# Nanobody design against a Rubrivivax lysozyme inhibitor domain protein

The target is a C-type lysozyme inhibitor domain-containing protein from Rubrivivax, and the sequence used here may represent a single domain of it. The site spans several beta strands and adjoining loops, where charged residues lie among small and hydrophobic ones.

Target sequence: MKRLVFFAPVAATACAAPTVDEIHALFACDDGRTLDVVFVPERELARLAWDGDTLELPQQRTGSGYAYSNGRVGLRGKGTELQLEIGRRVPVDCREVRRKPLAER

Starting nanobody: DVQLQESGGGSVQAGGSLTLSCTASGLGGGIKLMGWYRQAPGKERELIATILDRGDANYKDSVQGRFIITRDNTGDNTKSTVTLQMNRLKPEDTAVYYCNTQTVGFGAATWGQGTRVTVSS

This is the structural model for those sequences.
Amino acid sequence: MKRLVFFAPVAATACAAPTVDEIHALFACDDGRTLDVVFVPERELARLAWDGDTLELPQQRTGSGYAYSNGRVGLRGKGTELQLEIGRRVPVDCREVRRKPLAER
Amino acid sequence: DVQLQESGGGSVQAGGSLTLSCTASGLGGGIKLMGWYRQAPGKERELIATILDRGDANYKDSVQGRFIITRDNTGDNTKSTVTLQMNRLKPEDTAVYYCNTQTVGFGAATWGQGTRVTVSS
Repeated sequence: MKRLVFFAPVAATACAAPTVDEIHALFACDDGRTLDVVFVPERELARLAWDGDTLELPQQRTGSGYAYSNGRVGLRGKGTELQLEIGRRVPVDCREVRRKPLAER
Repeated sequence: DVQLQESGGGSVQAGGSLTLSCTASGLGGGIKLMGWYRQAPGKERELIATILDRGDANYKDSVQGRFIITRDNTGDNTKSTVTLQMNRLKPEDTAVYYCNTQTVGFGAATWGQGTRVTVSS
């Protein structure tokens, strides 16, 4: 009977992270805050910088535009307009002010 | 903490011009968005113009083409001067104008006293 020599565990392929299309958007809000949002449509999520950390906001179904929420913080938008929703507070109106990803000019 | 001081407000007749100025200090490192806001009597405050530290500007449609935001930073990016050149002023531009630097993420901004602009017919 043959025996198989087991190879060393596959080295973690230290892959370059796959190139996933990300949409980096900056919004300025009427209450004076800025939202730095990374939309990742292929993963059905958005990332939002929040209180020194990053929130992951799963995409929600909507009739038009987009919606992302983790149940406490939500982003609901259409075009360049976005509402920030925090708990049961009155939503805050925000507008995309476009910070081009610094494509390294 | 960021320290803000607006100036340059006043009264003008419709069609006139004003230049507002704001000095912001206490900025941390990294990229900061600066903005001009206004609050007309009986209305909510609205953002009308923004500028990134590299000079990219954005305007609300109602002021596009009439207002020009510019920005000058110190070399270490801890102090910025932002101006708002307001041309062809209309009575609808009557408001208290505020500048602010945006904080990324959780908290809303703290506001100063603002500078009043009155545009008469």

Residues are numbered sequentially along each chain, without an antibody numbering scheme. All structures and binding effects described here are computed, and none has been checked by experiment. Each round mutates the working design, meaning the best design up to that point.

## CDR3 beside target G32 to T34

Round 1 introduces Q102N/G107T in CDR3. Binder Q102 hydrogen-bonds to the backbone of target G32 and rests against G32, R33 and T34, while binder G107 only grazes target R33. The pair comes out ahead in the prediction and is kept. N102 retains the hydrogen bond with less packing, T107 still only grazes R33, and binder L52 moves from target R99 to R98. These contacts do not clearly explain the gain.

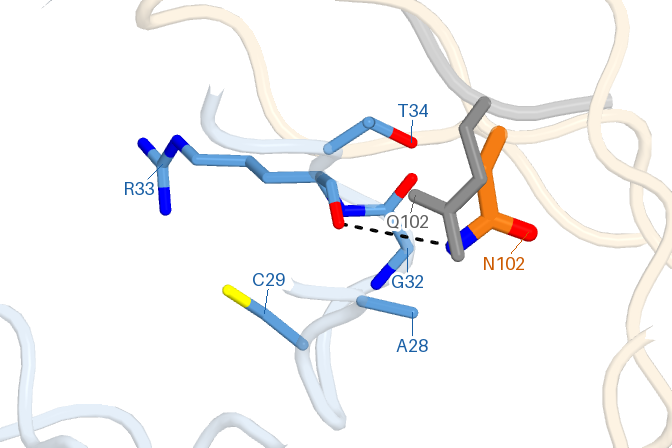
Q102N beside target G32, R33 and T34, with the old side chain in gray, the new one in orange and target residues in blue. These views use one predicted model apiece and draw its polar contacts as dashes; only those that persist from model to model count as bonds in the text.

## CDR1 and CDR2 around target R98

Round 2 makes I31M/K32N/R54D, at two CDR1 positions and one CDR2 position that all lack steady target contact. The modelled interface improves greatly, and all three mutations enter the working design. D54 forms a salt bridge with target R98, M31 brushes target L26 and R98, and N32 remains unengaged. Binder D56 now lies against R98, binder L52 reaches L26, and framework Y37 bonds to the backbone of target C29. Replacing a positive charge with a negative one beside an arginine plausibly helps, although this round cannot apportion the credit.

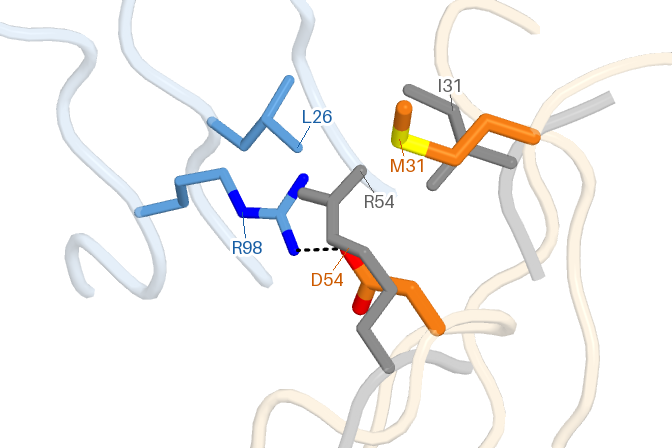
I31M and R54D with target L26 and R98.

Round 3 tries D56E, lengthening a CDR2 acid that both leans on target R98 and forms a salt bridge with it. Predicted binding is essentially unchanged, so D56 stays. E56 makes the same contacts, suggesting that the flexible arginine accommodates either length.

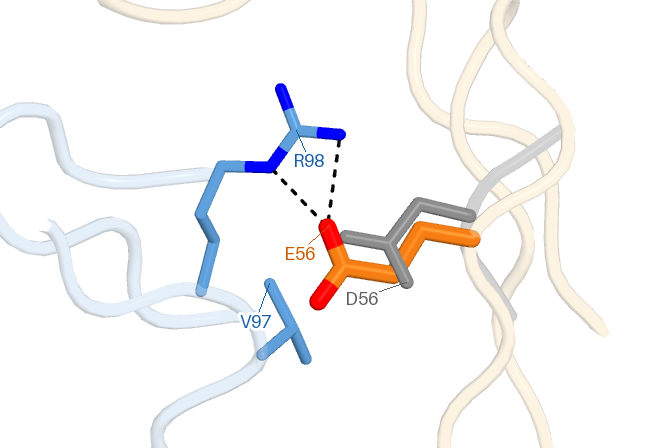
D56E with target V97 and R98.

In round 4, L52E replaces the CDR2 leucine that sits against target L26 and R98. The mutation is predicted to weaken binding sharply and is dropped. E52 loses L26 and makes only glancing contact with R98, while binder Y37 loses its bond to target C29. Despite the nearby positive charge, this position probably needs a nonpolar side chain to cover L26 and the hydrocarbon stem of R98.

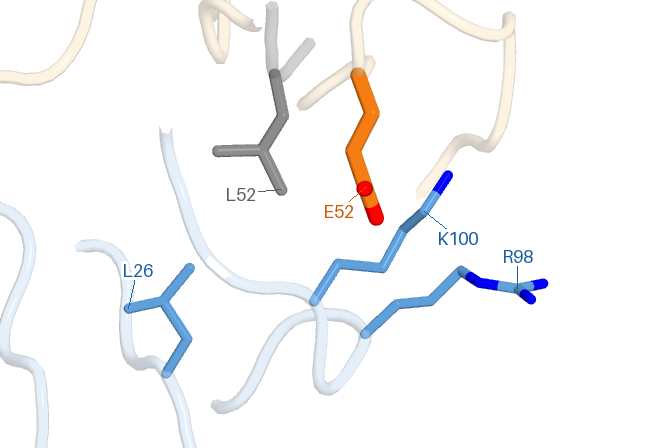
L52E with target L26, R98 and K100.

Round 5 applies D54Y to the aspartate that pairs with target R98. The modelled interface deteriorates, and D54 is retained. Y54 instead packs against and hydrogen-bonds to target R105, which apparently does not repay the lost salt bridge. This single mutation supports a role for the acid itself.

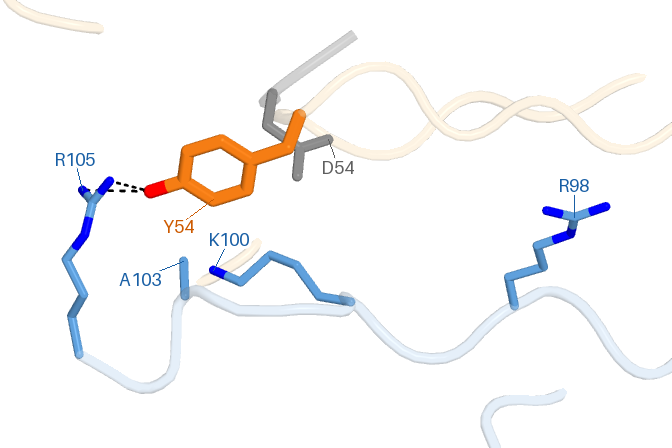
D54Y with target R98, K100, A103 and R105.

## CDR3 and the neighboring binder face

Round 6 combines L52I/G105F/F106V. Binder L52 contacts target L26 and R98, binder G105 makes backbone-to-backbone hydrogen bonds with target T34 and D51, and binder F106 covers target D51 and G52. The variant comes out far behind in the prediction and is discarded. I52 keeps only R98, F105 trades the backbone bonds for packing on target T34 and D36, and V106 meets target W50 and D51 while bonding through its backbone to R33. Bulk at binder position 105 may prevent close backbone pairing, but the loss of L26 could matter too.

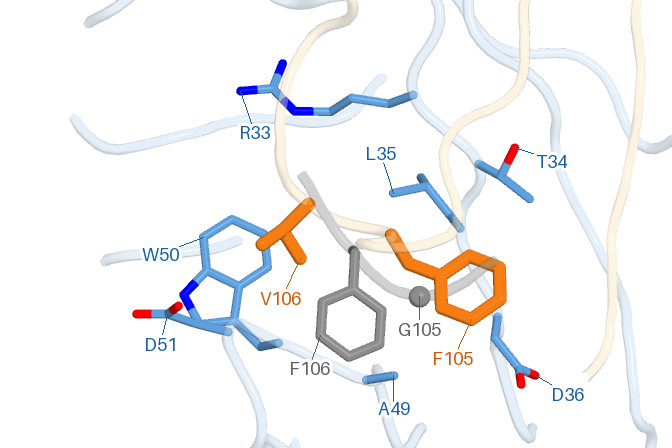
G105F and F106V with target R33, T34, D36, W50 and D51.

Round 7 tests Y59F/N100S/A109M. Binder Y59 lightly touches target R95, and binder N100 and A109 both rest on target G32. Together the mutations are predicted to weaken binding, and none is kept. F59 behaves like the tyrosine, S100 loses steady contact, and M109 extends over target G32 and R33. Binder N102 also loses its bond to G32, so disturbed contacts around that glycine may outweigh the new framework hydrogen bonds from Y37 and L47.

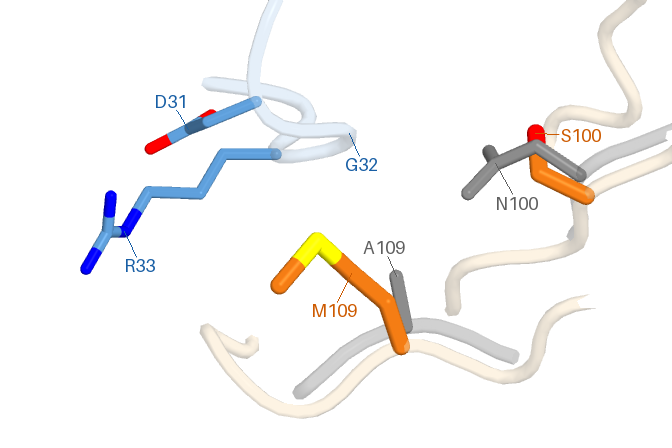
A109M and N100S with target D31, G32 and R33.

Round 8 makes L33P/N100I/N102T. Binder L33 lies against target T34, and binder N100 against target G32. Binder N102 by now hydrogen-bonds to the backbones of both, as well as to the T34 side chain, and contacts target R33. The modelled interface deteriorates markedly, leaving the working design as it was. P33 and I100 preserve their packing, but T102 scarcely reaches G32 and T34. The missing hydrogen bonds are a likely cause, though proline could also strain CDR1.

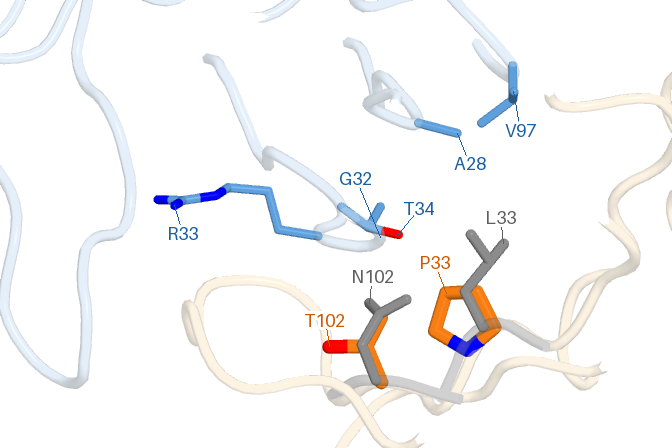
N102T and L33P with target G32, R33, T34 and V97.

In round 9 the mutations are T50S/Y59L/N100R. Binder T50 skims target A28 and V97, binder Y59 skims target R95, and binder N100 sits on target G32. This set falls far behind in the prediction and is rejected. S50 retains only a faint V97 contact, and L59 has no steady partner. R100 gains hydrogen bonds to target G32 and T34, while binder N102 loses its G32 bond. The long arginine may compete with N102 for the same partners, but its effect is not isolated.

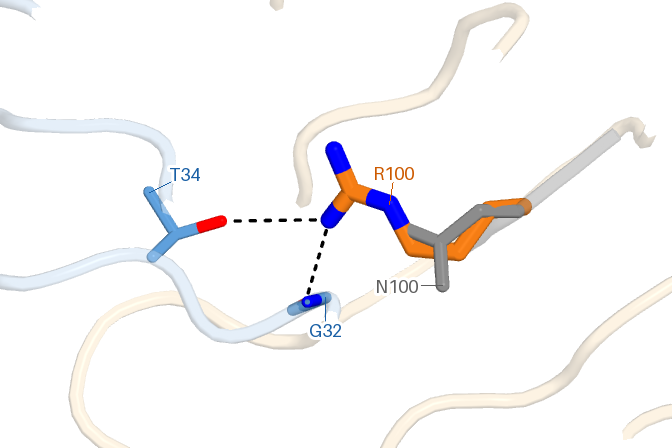
N100R with target G32 and T34.

## The binder loops and the target strand from R95 to R98

Round 10 introduces M31I/D54L/D56W. Binder M31 has marginal contact with target L26 and R98, and both binder aspartates form salt bridges with R98. Binding is predicted to weaken greatly, so the variant is set aside. The nanobody shifts its pose: I31 meets target F27, T80 and E96, L54 lies along target E96 to R98, and W56 reaches target R99 and P101. Both salt bridges disappear, along with contacts made by binder L33, Y37 and L52. The acids probably help orient the nanobody in a way that hydrophobic bulk does not.

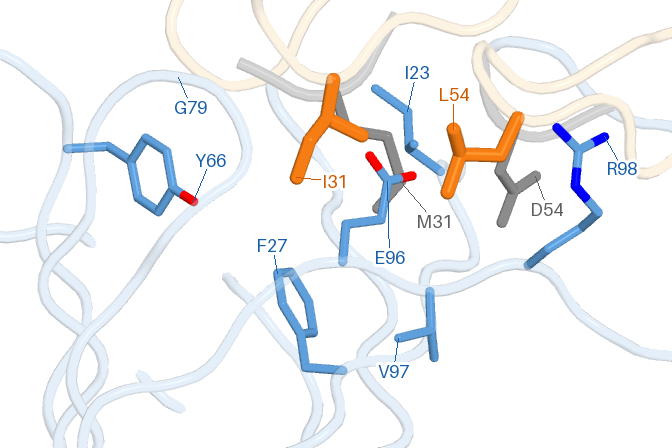
M31I and D54L with target F27, E96, V97 and R98, showing the old binder laid onto the new pose.

Round 11 makes N58Y, at a CDR2 residue that rests on target V97. The modelled interface improves, and Y58 joins the working design. The tyrosine spans target R95 and V97, and framework L47 also gains contact with R95. Alternate residues on a strand point the same way, so a broad ring can plausibly cover both the valine and the arginine stem.

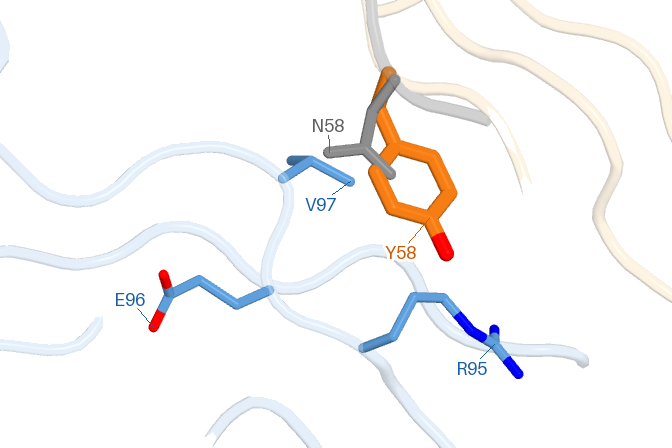
N58Y with target R95, E96 and V97.

Round 12 tries D56P/Y58S, replacing an acid paired with target R98 and the ring over target R95 and V97. The prediction puts this variant far behind, and it is not adopted. P56 hardly contacts R98, S58 keeps only V97, and binder L47 loses R95. Removing the salt bridge and the ring together probably accounts for the drop, perhaps with added backbone strain from proline.

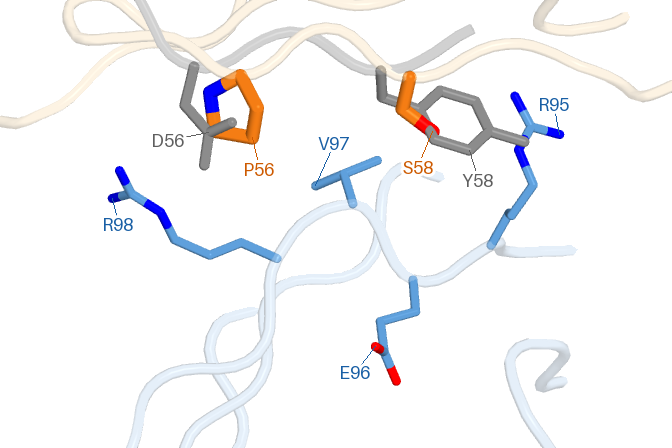
Y58S and D56P with target R95, V97 and R98.

Round 13 applies D56E/F106W. Binder D56 pairs with target R98, while F106 in CDR3 lies over target D51 and G52. The combination is predicted to weaken binding and is dropped. Both new residues keep the same partners, so the contacts offer no explanation. Because D56E alone is neutral in round 3, the larger tryptophan is the likelier cause, although that comparison predates Y58.

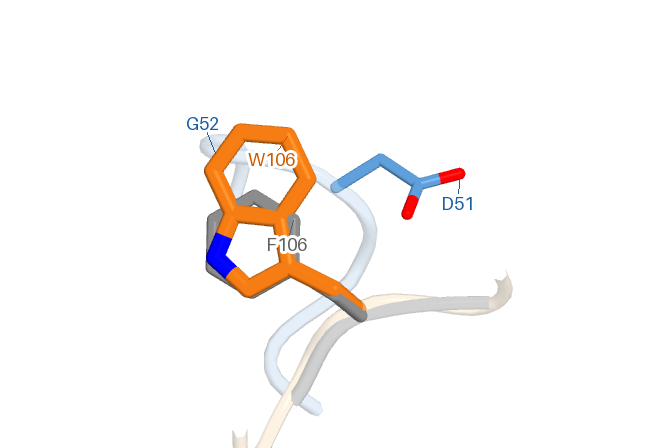
F106W with target D51 and G52.

In round 14, D56M changes only the aspartate that packs and pairs with target R98. The modelled interface deteriorates, and the working design keeps D56. M56 still lies against R98 but cannot form the salt bridge. Since glutamate is tolerated here, charge appears to matter more than exact length.

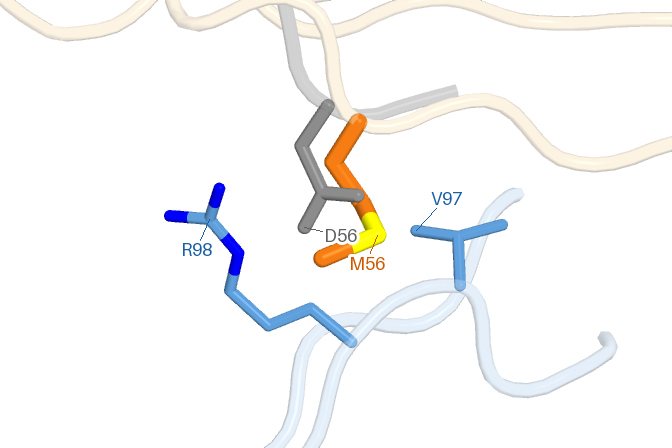
D56M with target V97 and R98.

Round 15 tests Y58G at the residue covering target R95 and V97. It comes out behind in the prediction, so Y58 remains. G58 has no steady target contact, and binder L47 again loses R95. Binder T50 gains packing on V97, apparently too little to replace the ring.

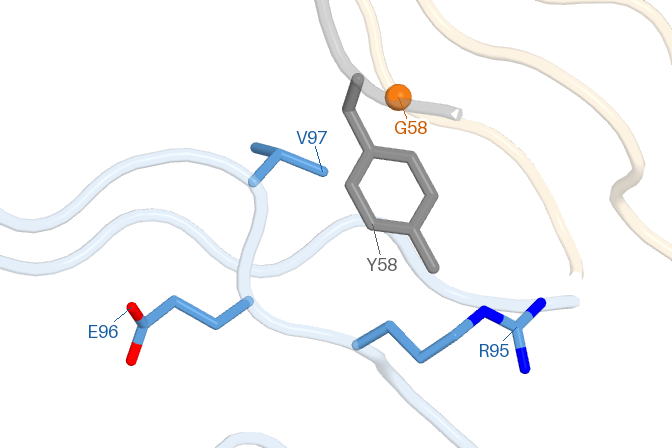
Y58G with target R95, E96 and V97.

Round 16 combines D54N/Y58A, at the acid bridging to target R98 and the tyrosine on target R95 and V97. The pair is predicted to weaken binding substantially, and neither mutation is kept. N54 only brushes R98, and A58 holds V97 without reaching R95. Asparagine has nearly the shape of aspartate, so lost charge probably adds to the cost of removing the ring.

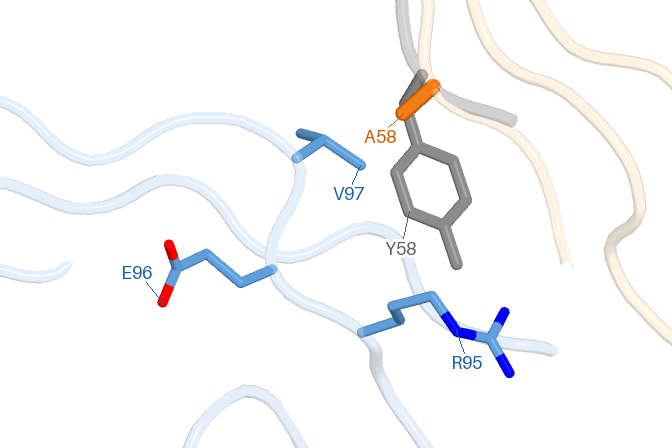
Y58A with target R95, E96 and V97.

## The interface as a whole

The best design overall is the working design from round 11, carrying I31M/K32N/R54D/N58Y/Q102N/G107T. It comes out far ahead of the starting nanobody in the prediction, and its interface is modelled with confidence.

Final nanobody: DVQLQESGGGSVQAGGSLTLSCTASGLGGGMNLMGWYRQAPGKERELIATILDDGDAYYKDSVQGRFIITRDNTGDNTKSTVTLQMNRLKPEDTAVYYCNTNTVGFTAATWGQGTRVTVSS

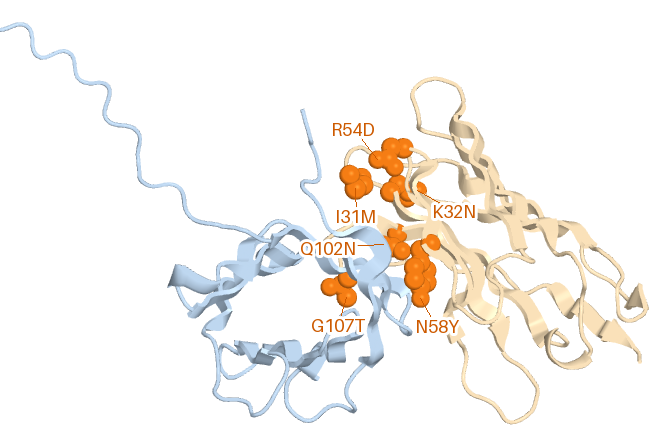
The final complex, with the target in pale blue, the binder in pale orange and side chains that differ from the start as orange spheres.

The predictions favor a CDR2 that combines negative charge with nonpolar packing. Acids at binder positions 54 and 56 pair with target R98, and either aspartate or glutamate serves at 56. Leucine at binder position 52 covers target L26 and R98, while tyrosine at 58 spans target R95 and V97.

In CDR3, the favored design hydrogen-bonds to target G32, T34 and D51 through binder N100, N102, G105 and T107, with F106 over target D51 and G52. Framework Y37 adds a bond to the backbone of target C29. The CDR3 preferences are less certain because those positions change only in combinations, as do binder positions 31 and 32.

The predictions argue against uncharged replacements at binder positions 54 and 56, an acid at 52, and a small side chain at 58. More tentatively, they disfavor extra bulk at 105 or 106 and any change that disturbs the hydrogen bonds of binder N102.